# A nanobody against an Mrr-like N-terminal domain

The target is the restriction system protein Mrr-like N-terminal domain-containing protein from Viridibacillus.

Target sequence: MSNVNVVTPEVGLPERKIITNRLFEFLYLKERQVPIQDVYTAMANVFQLTTAQQKLTLKSGASLFENEVRNAHTELKKKEYTTSTAKRGFWSISEKGKKVYLHSRLKKFN

Starting nanobody, numbered sequentially along the chain: QVQLQESGGGLVQAGGSLRLSCAASGNIRSFYIMGWYRQAPGKEREFVAAIDRSRFIEYADSVKGRFTISRDNAKNTVYLQMNSLKPEDTAVYYCASILNDYWGQGTQVTVSS

Predicted complex (target, then binder):
């Protein structure tokens, strides 16, 4: 049962696009800046990552999942959906991000 | 499990006002983004207004300045104040819980010219 979700090259972590979408929603629902470490914990819970998935590392020894979450945040920041004015070590949805998220959900709703 | 109960619809003369209410039951996530949509006979359902929990608001262009959406988080209720009504506003108005993809049963609004 669990072998399908355990560390394999093809099914290691969720796709970047999926992580980015769930991160965007998470920051939207928080409405305030969030410590980055709390974001990592929340995203691991959202995807129900196994212990093995959470232990995946880059060559540097850094967490692969946390790196993917940082890359997802970078995508949001490039679109200005997260703010550059958050306190160091925090992420926050921007006013533009709030509008875009709400609008996208309203457009999909039908 | 979400339940939505609309009220406040009716017949009104052009230029008049109505206030729609939508009482919702369910968990807090179900009220994060609440919206109003409407469907006139022979037309597709269209967006009217939405409000999120922090009271960030979107309106359709056709209703800006005439309609006001608001919410009472303590009562889990969303309102649509409709002023300066036009015959073109005639439709069934649906309350929606956006994050749960759920509609109410709708309430009829009829604006006579």
């Amino acid at each position: 049962m669990s072998n399908v979700n355990v560390v394999t090259p093809e099914v290691g972590l969720p796709e970047r696009k999926i992580i980015t979408n769930r991160l965007f929603e998470f920051l939207y629902l928080k409405e305030r800046q969030v410590p980055i470490q709390d974001v990592y914990t929340a995203m691991a819970n959202v995807f129900q990552l196994t212990t093995a998935q959470q232990k995946l590392t880059l060559k540097s020894g850094a967490s692969l999942f946390e790196n993917e979450v940082r890359n997802a945040h970078t995508e949001l920041k490039k679109k200005e959906y997260t703010t550059s004015t958050a306190k160091r070590g925090f992420w926050s949805i921007s006013e533009k991000g709030k509008k875009v998220y709400l609008h996208s959900r309203l457009k999909k709703f039908n | 499990q979400v339940q939505l109960q609309e009220s406040g619809g009716g017949l009104v003369q052009a230029g008049g006002s109505l206030r729609l209410s939508c009482a919702a039951s369910g968990n807090i996530r179900s009220f994060y983004i609440m919206g109003w949509y409407r469907q006139a006979p022979g037309k597709e359902r269209e967006f009217v207004a939405a409000i999120d929990r922090s009271r960030f608001i979107e309106y359709a262009d056709s209703v800006k300045g005439r309609f006001t959406i608001s919410r009472d988080n303590a009562k889990n209720t969303v309102y649509l104040q409709m002023n300066s009504l036009k015959p073109e506003d005639t439709a069934v108005y649906y309350c929606a819980s956006i994050l749960n993809d759920y509609w109410g049963q709708g309430t009829q609004v009829t604006v006579s010219s």

All structures and binding outcomes described here come from computation, and none has been measured.

## Arg29→Lys/Ile33→Trp/Glu58→Trp

Arg29→Lys/Ile33→Trp/Glu58→Trp is predicted to be strongly deleterious relative to the starting nanobody, our first template. In CDR1, Arg29 forms a salt bridge with target Glu25 and Ile33 lies against target Tyr28 and Leu102; in CDR2, Glu58 meets target Leu102 and Leu106. The variant has no reliable pose. Lysine keeps the charge, so crowding by the tryptophans is the likelier cause.

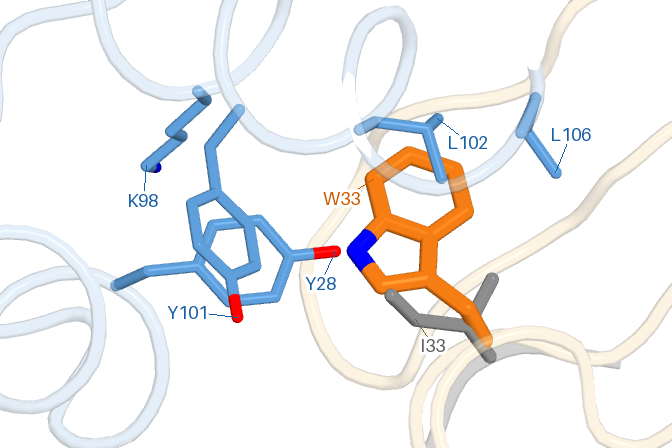
Ile33→Trp laid onto the template's pose near target Tyr28, Leu102 and Leu106, with the old side chain gray, the new one orange and target residues blue. Throughout, dashed lines are the polar contacts of just the one model drawn; only those that persist from model to model count as bonds in the text.

## Arg29→Tyr/Ser54→Thr/Asp101→Gly

Arg29→Tyr/Ser54→Thr/Asp101→Gly comes out ahead in the prediction and becomes the template. Tyr29 gives up the salt bridge but rests on target Leu29, and removes a positive charge that sat close to target Arg105. In CDR2, Thr54 packs against target Glu31, which serine only grazed. Gly101 in CDR3 makes little contact, while nearby Leu99 gains a backbone hydrogen bond to target Arg105. Better packing and less repulsion may both help, but the edits cannot be credited separately.

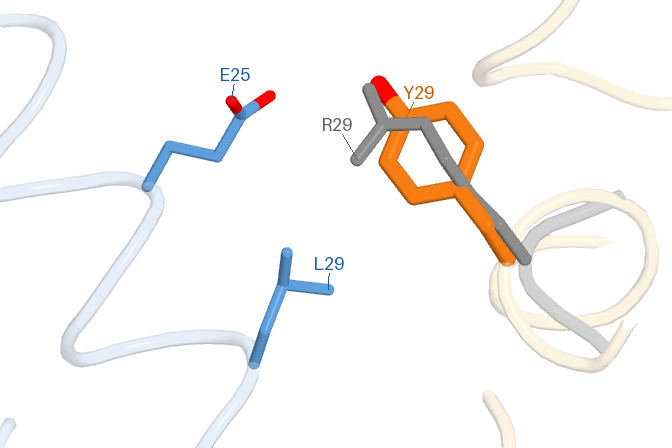
Arg29→Tyr beside target Glu25 and Leu29.

## Tyr32→Ile/Ile33→Pro/Leu99→Ile

Tyr32→Ile/Ile33→Pro/Leu99→Ile is heavily disfavored by the calculation, and no dependable pose emerges. The template's Tyr32, in CDR1, lies across target Tyr28, Leu29 and Glu31, hydrogen bonding to the Tyr28 backbone and to Glu31. Isoleucine has no hydroxyl to offer, proline may distort the loop, and branching at position 99 could disturb its fit against target Arg105.

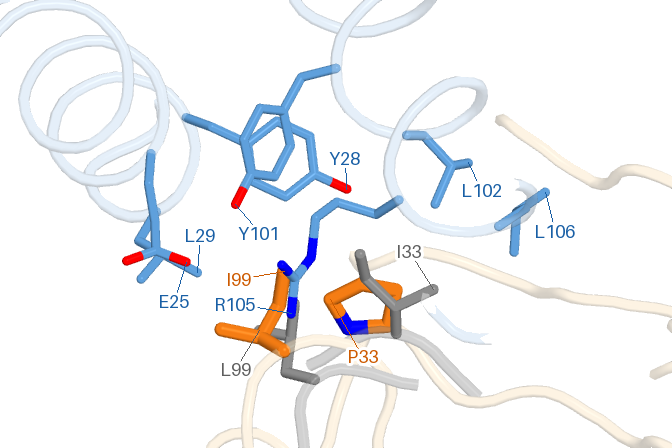
Leu99→Ile and Ile33→Pro with target Tyr28, Leu102 and Arg105.

## Phe56→Val

Predicted affinity is higher with Phe56→Val, which is carried forward. This CDR2 phenylalanine contacts target Lys99 and Leu102; valine keeps both and adds target Lys98, although the binder's Glu58 loses its contact with Leu102. A compact side chain probably settles more easily against this helix, where the aliphatic stems of the lysines provide a nonpolar surface.

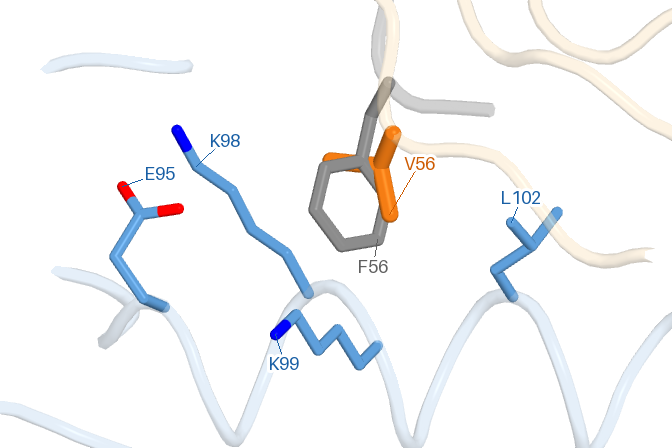
Phe56→Val among target Lys98, Lys99 and Leu102.

## Ala50→Tyr/Asp52→Leu/Glu58→Trp

Ala50→Tyr/Asp52→Leu/Glu58→Trp falls far behind in the prediction and cannot be placed with confidence. All three positions are in CDR2. In the template, Ala50 sits against target Leu106, Asp52 hydrogen bonds to target Tyr28, and Glu58 hydrogen bonds to target His103 while touching Leu106. The new rings may overfill the space around Leu106, and a leucine side chain cannot replace aspartate's hydrogen bond.

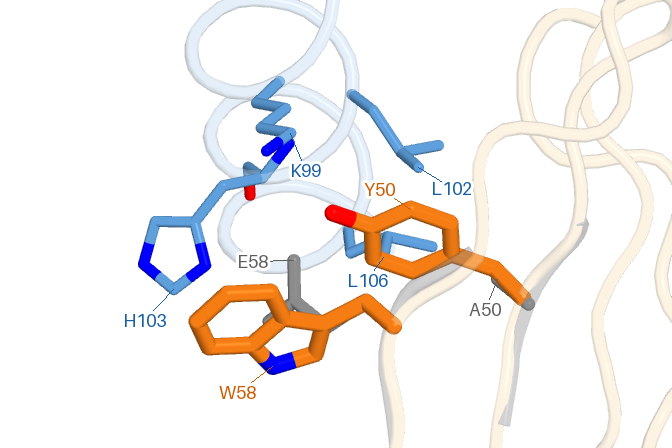
Glu58→Trp and Ala50→Tyr laid onto the template's pose near target Leu102, His103 and Leu106.

## Glu58→Ala

Glu58→Ala is predicted to be neutral, so the template keeps its glutamate. Alanine still touches target His103 but loses the hydrogen bond to it and the contact with target Leu106. Those interactions seem to contribute little overall, perhaps because the bond barely repays the cost of taking a carboxylate out of water.

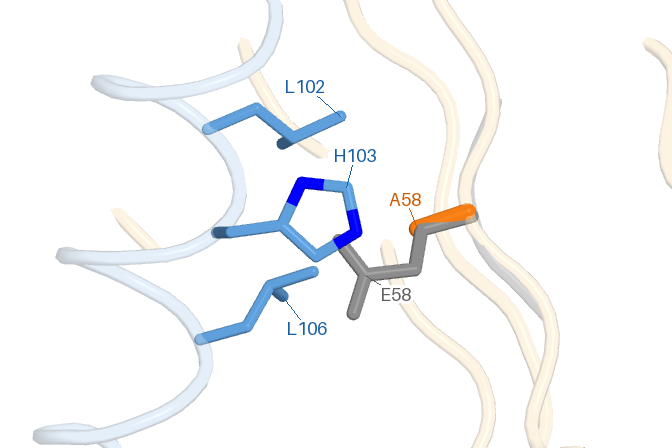
Glu58→Ala beside target Leu102, His103 and Leu106.

## Tyr32→Arg/Glu58→Gln/Gly101→Phe

With Tyr32→Arg/Glu58→Gln/Gly101→Phe, predicted affinity is lower. Arg32 packs against target Leu29 and hydrogen bonds to its backbone, but lacks tyrosine's contacts with target Tyr28 and Glu31. Gln58 preserves the bond to target His103, and Phe101 adds packing against target Lys108 and Phe109. Losing the tyrosine is a plausible cause, though it is not isolated here.

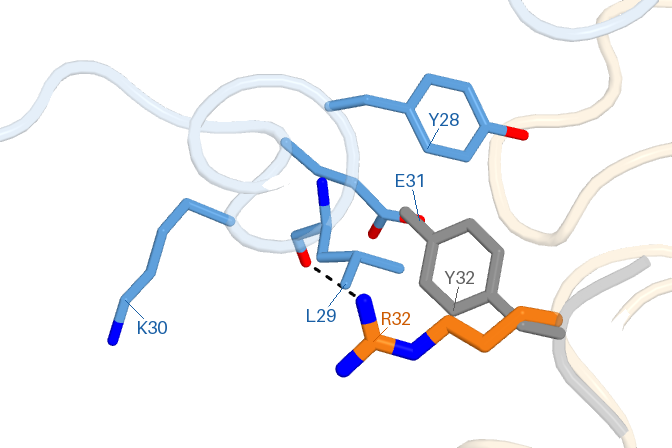
Tyr32→Arg with target Tyr28, Leu29 and Glu31.

## Tyr32→Asp/Val56→Tyr/Glu58→Asn

The calculation strongly disfavors Tyr32→Asp/Val56→Tyr/Glu58→Asn. Asp32 makes no persistent contact and may be repelled by target Glu31. Tyr56 loses target Lys99, and Asn58 loses target His103. Elsewhere, the binder's Tyr29 parts from target Leu29 and its Ile98 from target Leu106. A new hydrogen bond from Arg53 in CDR2 to the target's Leu29 backbone apparently cannot offset such widespread loosening.

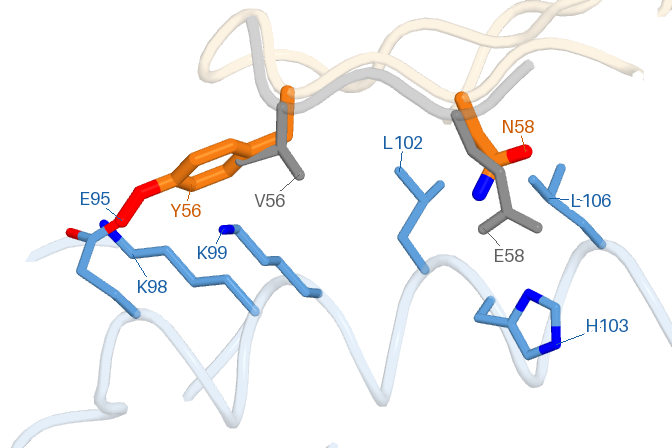
Val56→Tyr and Glu58→Asn near target Lys98, Lys99, Leu102, His103 and Leu106.

## Tyr32→Thr

Tyr32→Thr is predicted to be deleterious. Threonine only brushes target Tyr28 and Leu29, and tyrosine's hydrogen bonds and its contact with target Glu31 disappear. A hydroxyl alone is evidently insufficient: the ring probably both covers the surface and carries that group far enough to reach its partners.

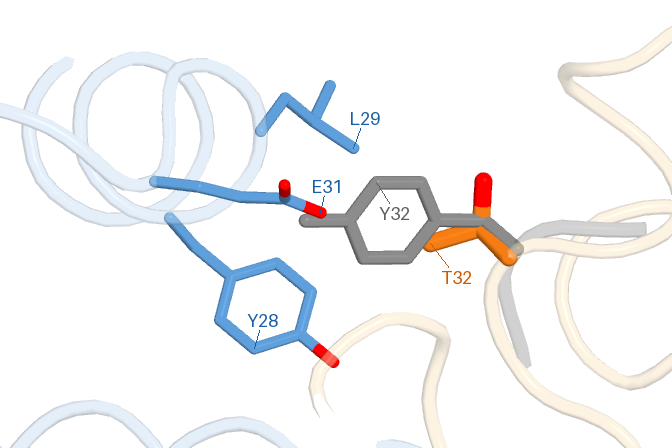
Tyr32→Thr beside target Tyr28, Leu29 and Glu31.

## Tyr29→Phe/Glu58→Ile/Gly101→Trp

Tyr29→Phe/Glu58→Ile/Gly101→Trp comes out behind in the prediction. Phe29 has only a glancing contact with target Leu29. Ile58 loses the bond to target His103 but adds packing on target Leu102, Trp101 reaches target Lys108 and Phe109, and the backbone of binder Ile57 gains a hydrogen bond to target Lys99. With so much gained, the contacts do not readily explain the result.

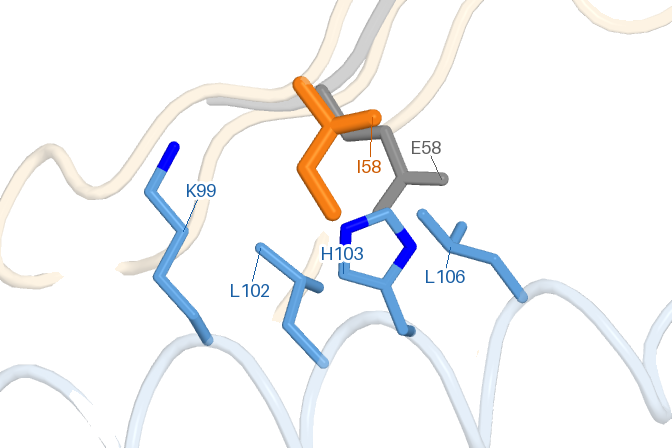
Glu58→Ile against target Leu102, His103 and Leu106.

## Tyr29→Gln/Ile57→Thr/Ser97→Glu

Tyr29→Gln/Ile57→Thr/Ser97→Glu is disfavored by the calculation. Gln29 no longer holds onto target Leu29, and binder Glu58 loses its bond to target His103. Thr57 in CDR2 and Glu97 in CDR3 remain marginal to target Leu102 and Phe109, respectively, like the residues they replace. The missing aromatic packing at position 29 may contribute, although the other edits could affect loop shape.

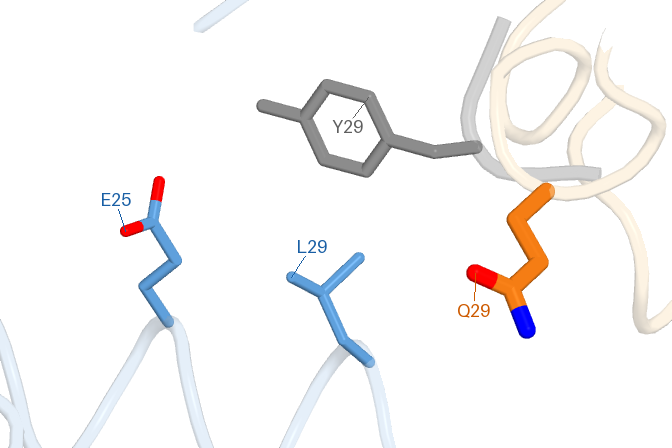
Tyr29→Gln near target Glu25 and Leu29.

## Tyr32→Ala/Ile33→Tyr/Arg53→Ile

Predicted affinity drops sharply with Tyr32→Ala/Ile33→Tyr/Arg53→Ile, which yields no trustworthy pose. The edits remove the ring at position 32, enlarge the residue lying against target Tyr28 and Leu102, and eliminate the charge with which Arg53 pairs with target Glu31. These changes affect neighboring parts of the site, and their effects cannot be untangled.

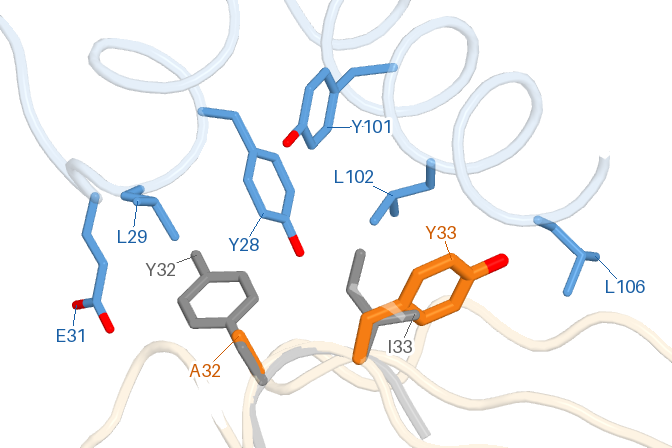
Ile33→Tyr and Tyr32→Ala with target Tyr28, Leu29, Glu31 and Leu102.

## Arg53→Lys

Arg53→Lys leaves predicted affinity about the same, and arginine stays in the template. Lysine preserves the salt bridge to target Glu31, suggesting that a long, positively charged side chain is sufficient here and that arginine's guanidinium group brings no special advantage.

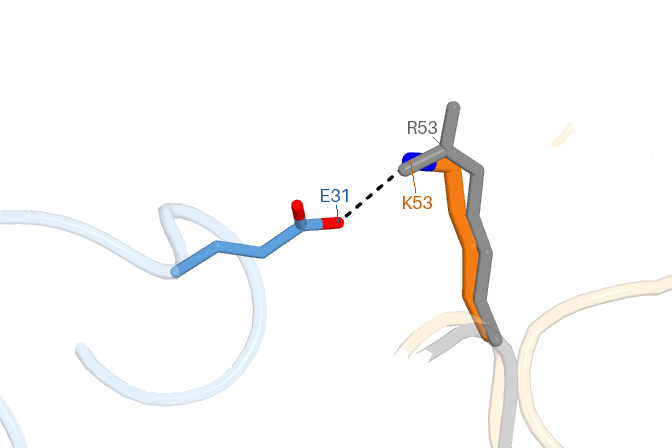
Arg53→Lys facing target Glu31.

## Leu99→Ala

Leu99→Ala is predicted to be highly deleterious. Leucine packs against target Arg105, whereas alanine makes only a backbone hydrogen bond to it. Binder Glu58 also loses its bond to target His103, but removing that side chain was neutral earlier. The likelier cause is the lost packing, since an arginine's long stem and flat end offer considerable surface to a hydrophobic partner.

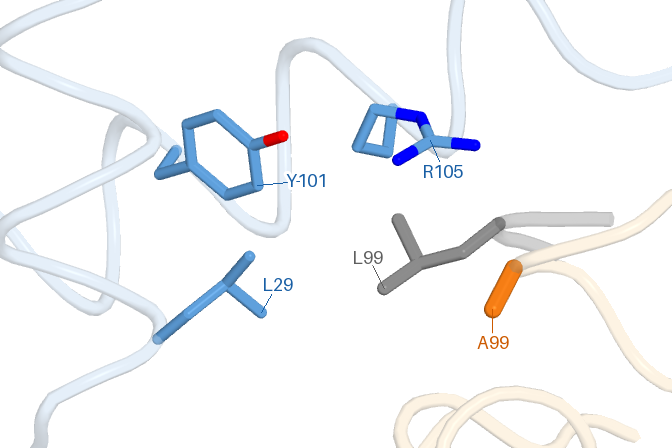
Leu99→Ala near target Leu29, Tyr101 and Arg105.

## Asp52→Gly

Asp52→Gly comes out far behind in the prediction. The hydrogen bond to target Tyr28 vanishes, and glycine scarcely reaches the ring. The surroundings rearrange: binder Tyr32 loses its packing on Tyr28 and its contacts with target Glu31, while Ile33 picks up target Tyr101 and Thr54 picks up target Tyr28 and Lys98. Aspartate therefore seems to organize this region as well as make its own bond.

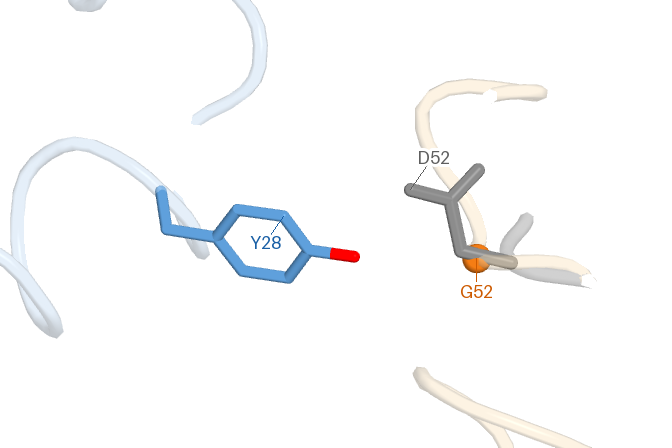
Asp52→Gly beside target Tyr28.

## Tyr32→Ala

On its own, Tyr32→Ala lowers predicted affinity. Like threonine, alanine barely reaches target Tyr28 and Leu29 and loses tyrosine's hydrogen bonds, a deficit that a new bond from binder Arg53 to the target's Leu29 backbone does not appear to repair. The decline is smaller than with Tyr32→Ala/Ile33→Tyr/Arg53→Ile, so one or both of those other edits probably added to the damage.

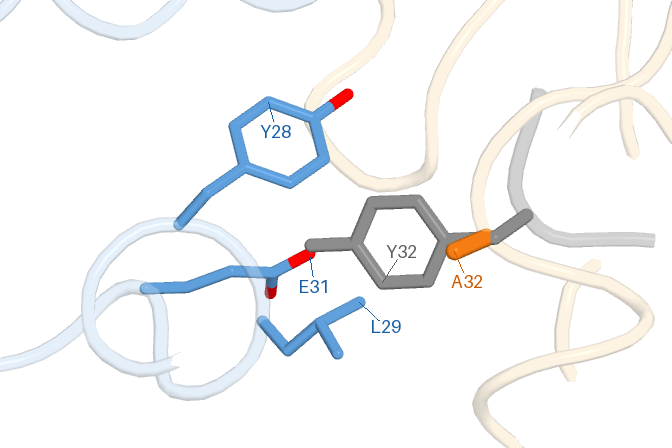
Tyr32→Ala with target Tyr28, Leu29 and Glu31.

## Ile98→Leu

The calculation disfavors Ile98→Leu. This CDR3 isoleucine nestles among target Arg105, Leu106 and Phe109. Leucine keeps the latter two but exchanges packing on Arg105 for a backbone hydrogen bond, while binder Glu58 loses its bond to target His103 and touches target Leu102. The isomers are similar in size and hydrophobicity, so the preference probably reflects shape.

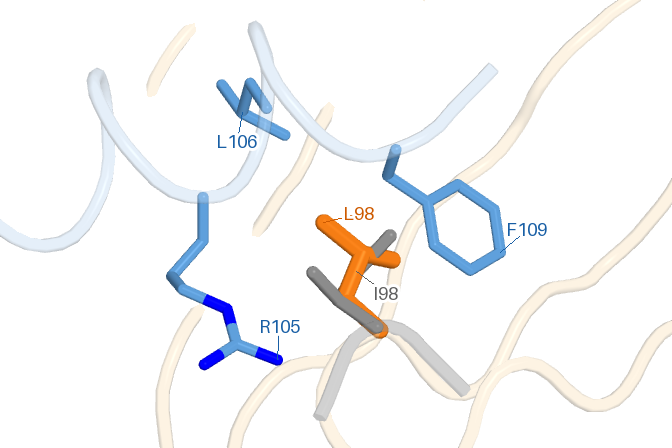
Ile98→Leu among target Arg105, Leu106 and Phe109.

## Phe31→Leu/Met34→Leu/Ile57→Thr

Phe31→Leu/Met34→Leu/Ile57→Thr is predicted to be beneficial and becomes the template. CDR1 positions 31 and 34 have no lasting target contact before or after, and Thr57, like isoleucine, only skims target Leu102. Binder Tyr32 even loses its bond to target Glu31, and Val56 its contact with Leu102. The contacts do not account for the gain, which might come from how the loops are supported. Ile57→Thr also appeared in a disfavored variant, and its own effect is unknown.

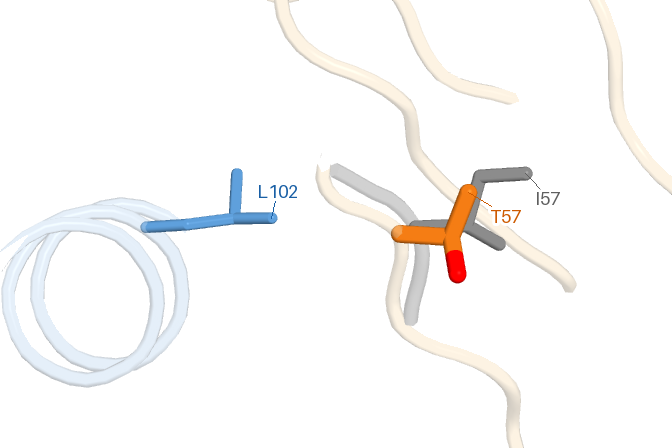
Ile57→Thr near target Leu102.

## The resulting design

The best design carries Arg29→Tyr/Phe31→Leu/Met34→Leu/Ser54→Thr/Phe56→Val/Ile57→Thr/Asp101→Gly. Its predicted affinity is much higher than that of the starting nanobody, and its interface is modelled with confidence.

Final sequence: QVQLQESGGGLVQAGGSLRLSCAASGNIYSLYILGWYRQAPGKEREFVAAIDRTRVTEYADSVKGRFTISRDNAKNTVYLQMNSLKPEDTAVYYCASILNGYWGQGTQVTVSS

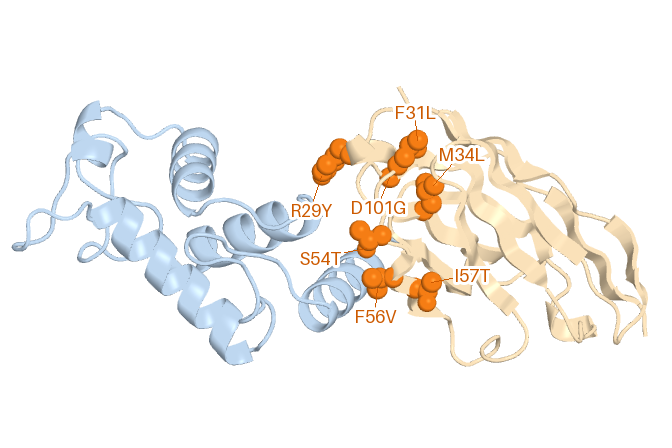
The whole final complex, with the target pale blue, the binder pale orange and side chains that differ from the start as orange spheres.

## What the predictions favor at this site

Around target Tyr28, Leu29 and Glu31, the predictions favor the binder's Asp52 as a short hydrogen-bonding partner and Tyr32 for its ring and its bond to the target backbone. Either arginine or lysine at position 53 can pair with Glu31. Tyr29, Thr54 and Ile33 complete this patch, although none was tested alone.

Around target Arg105, Leu106 and Phe109, they favor well-fitted aliphatic side chains, isoleucine at 98 and leucine at 99. The binder's Ala50, Ala96 and framework residues Tyr37, Phe47 and Trp103 also pack here in the model. Against target Lys98 and Lys99, valine is preferred to phenylalanine at binder position 56, while position 58 tolerates alanine in place of glutamate.

The calculation argues against shortening binder residues 32, 52 or 99, and against trading side-chain packing on target Arg105 for a backbone hydrogen bond. Large aromatics at binder positions 33, 50, 58 and 101 also warrant caution: every variant carrying one was disfavored, though always in combination with other edits.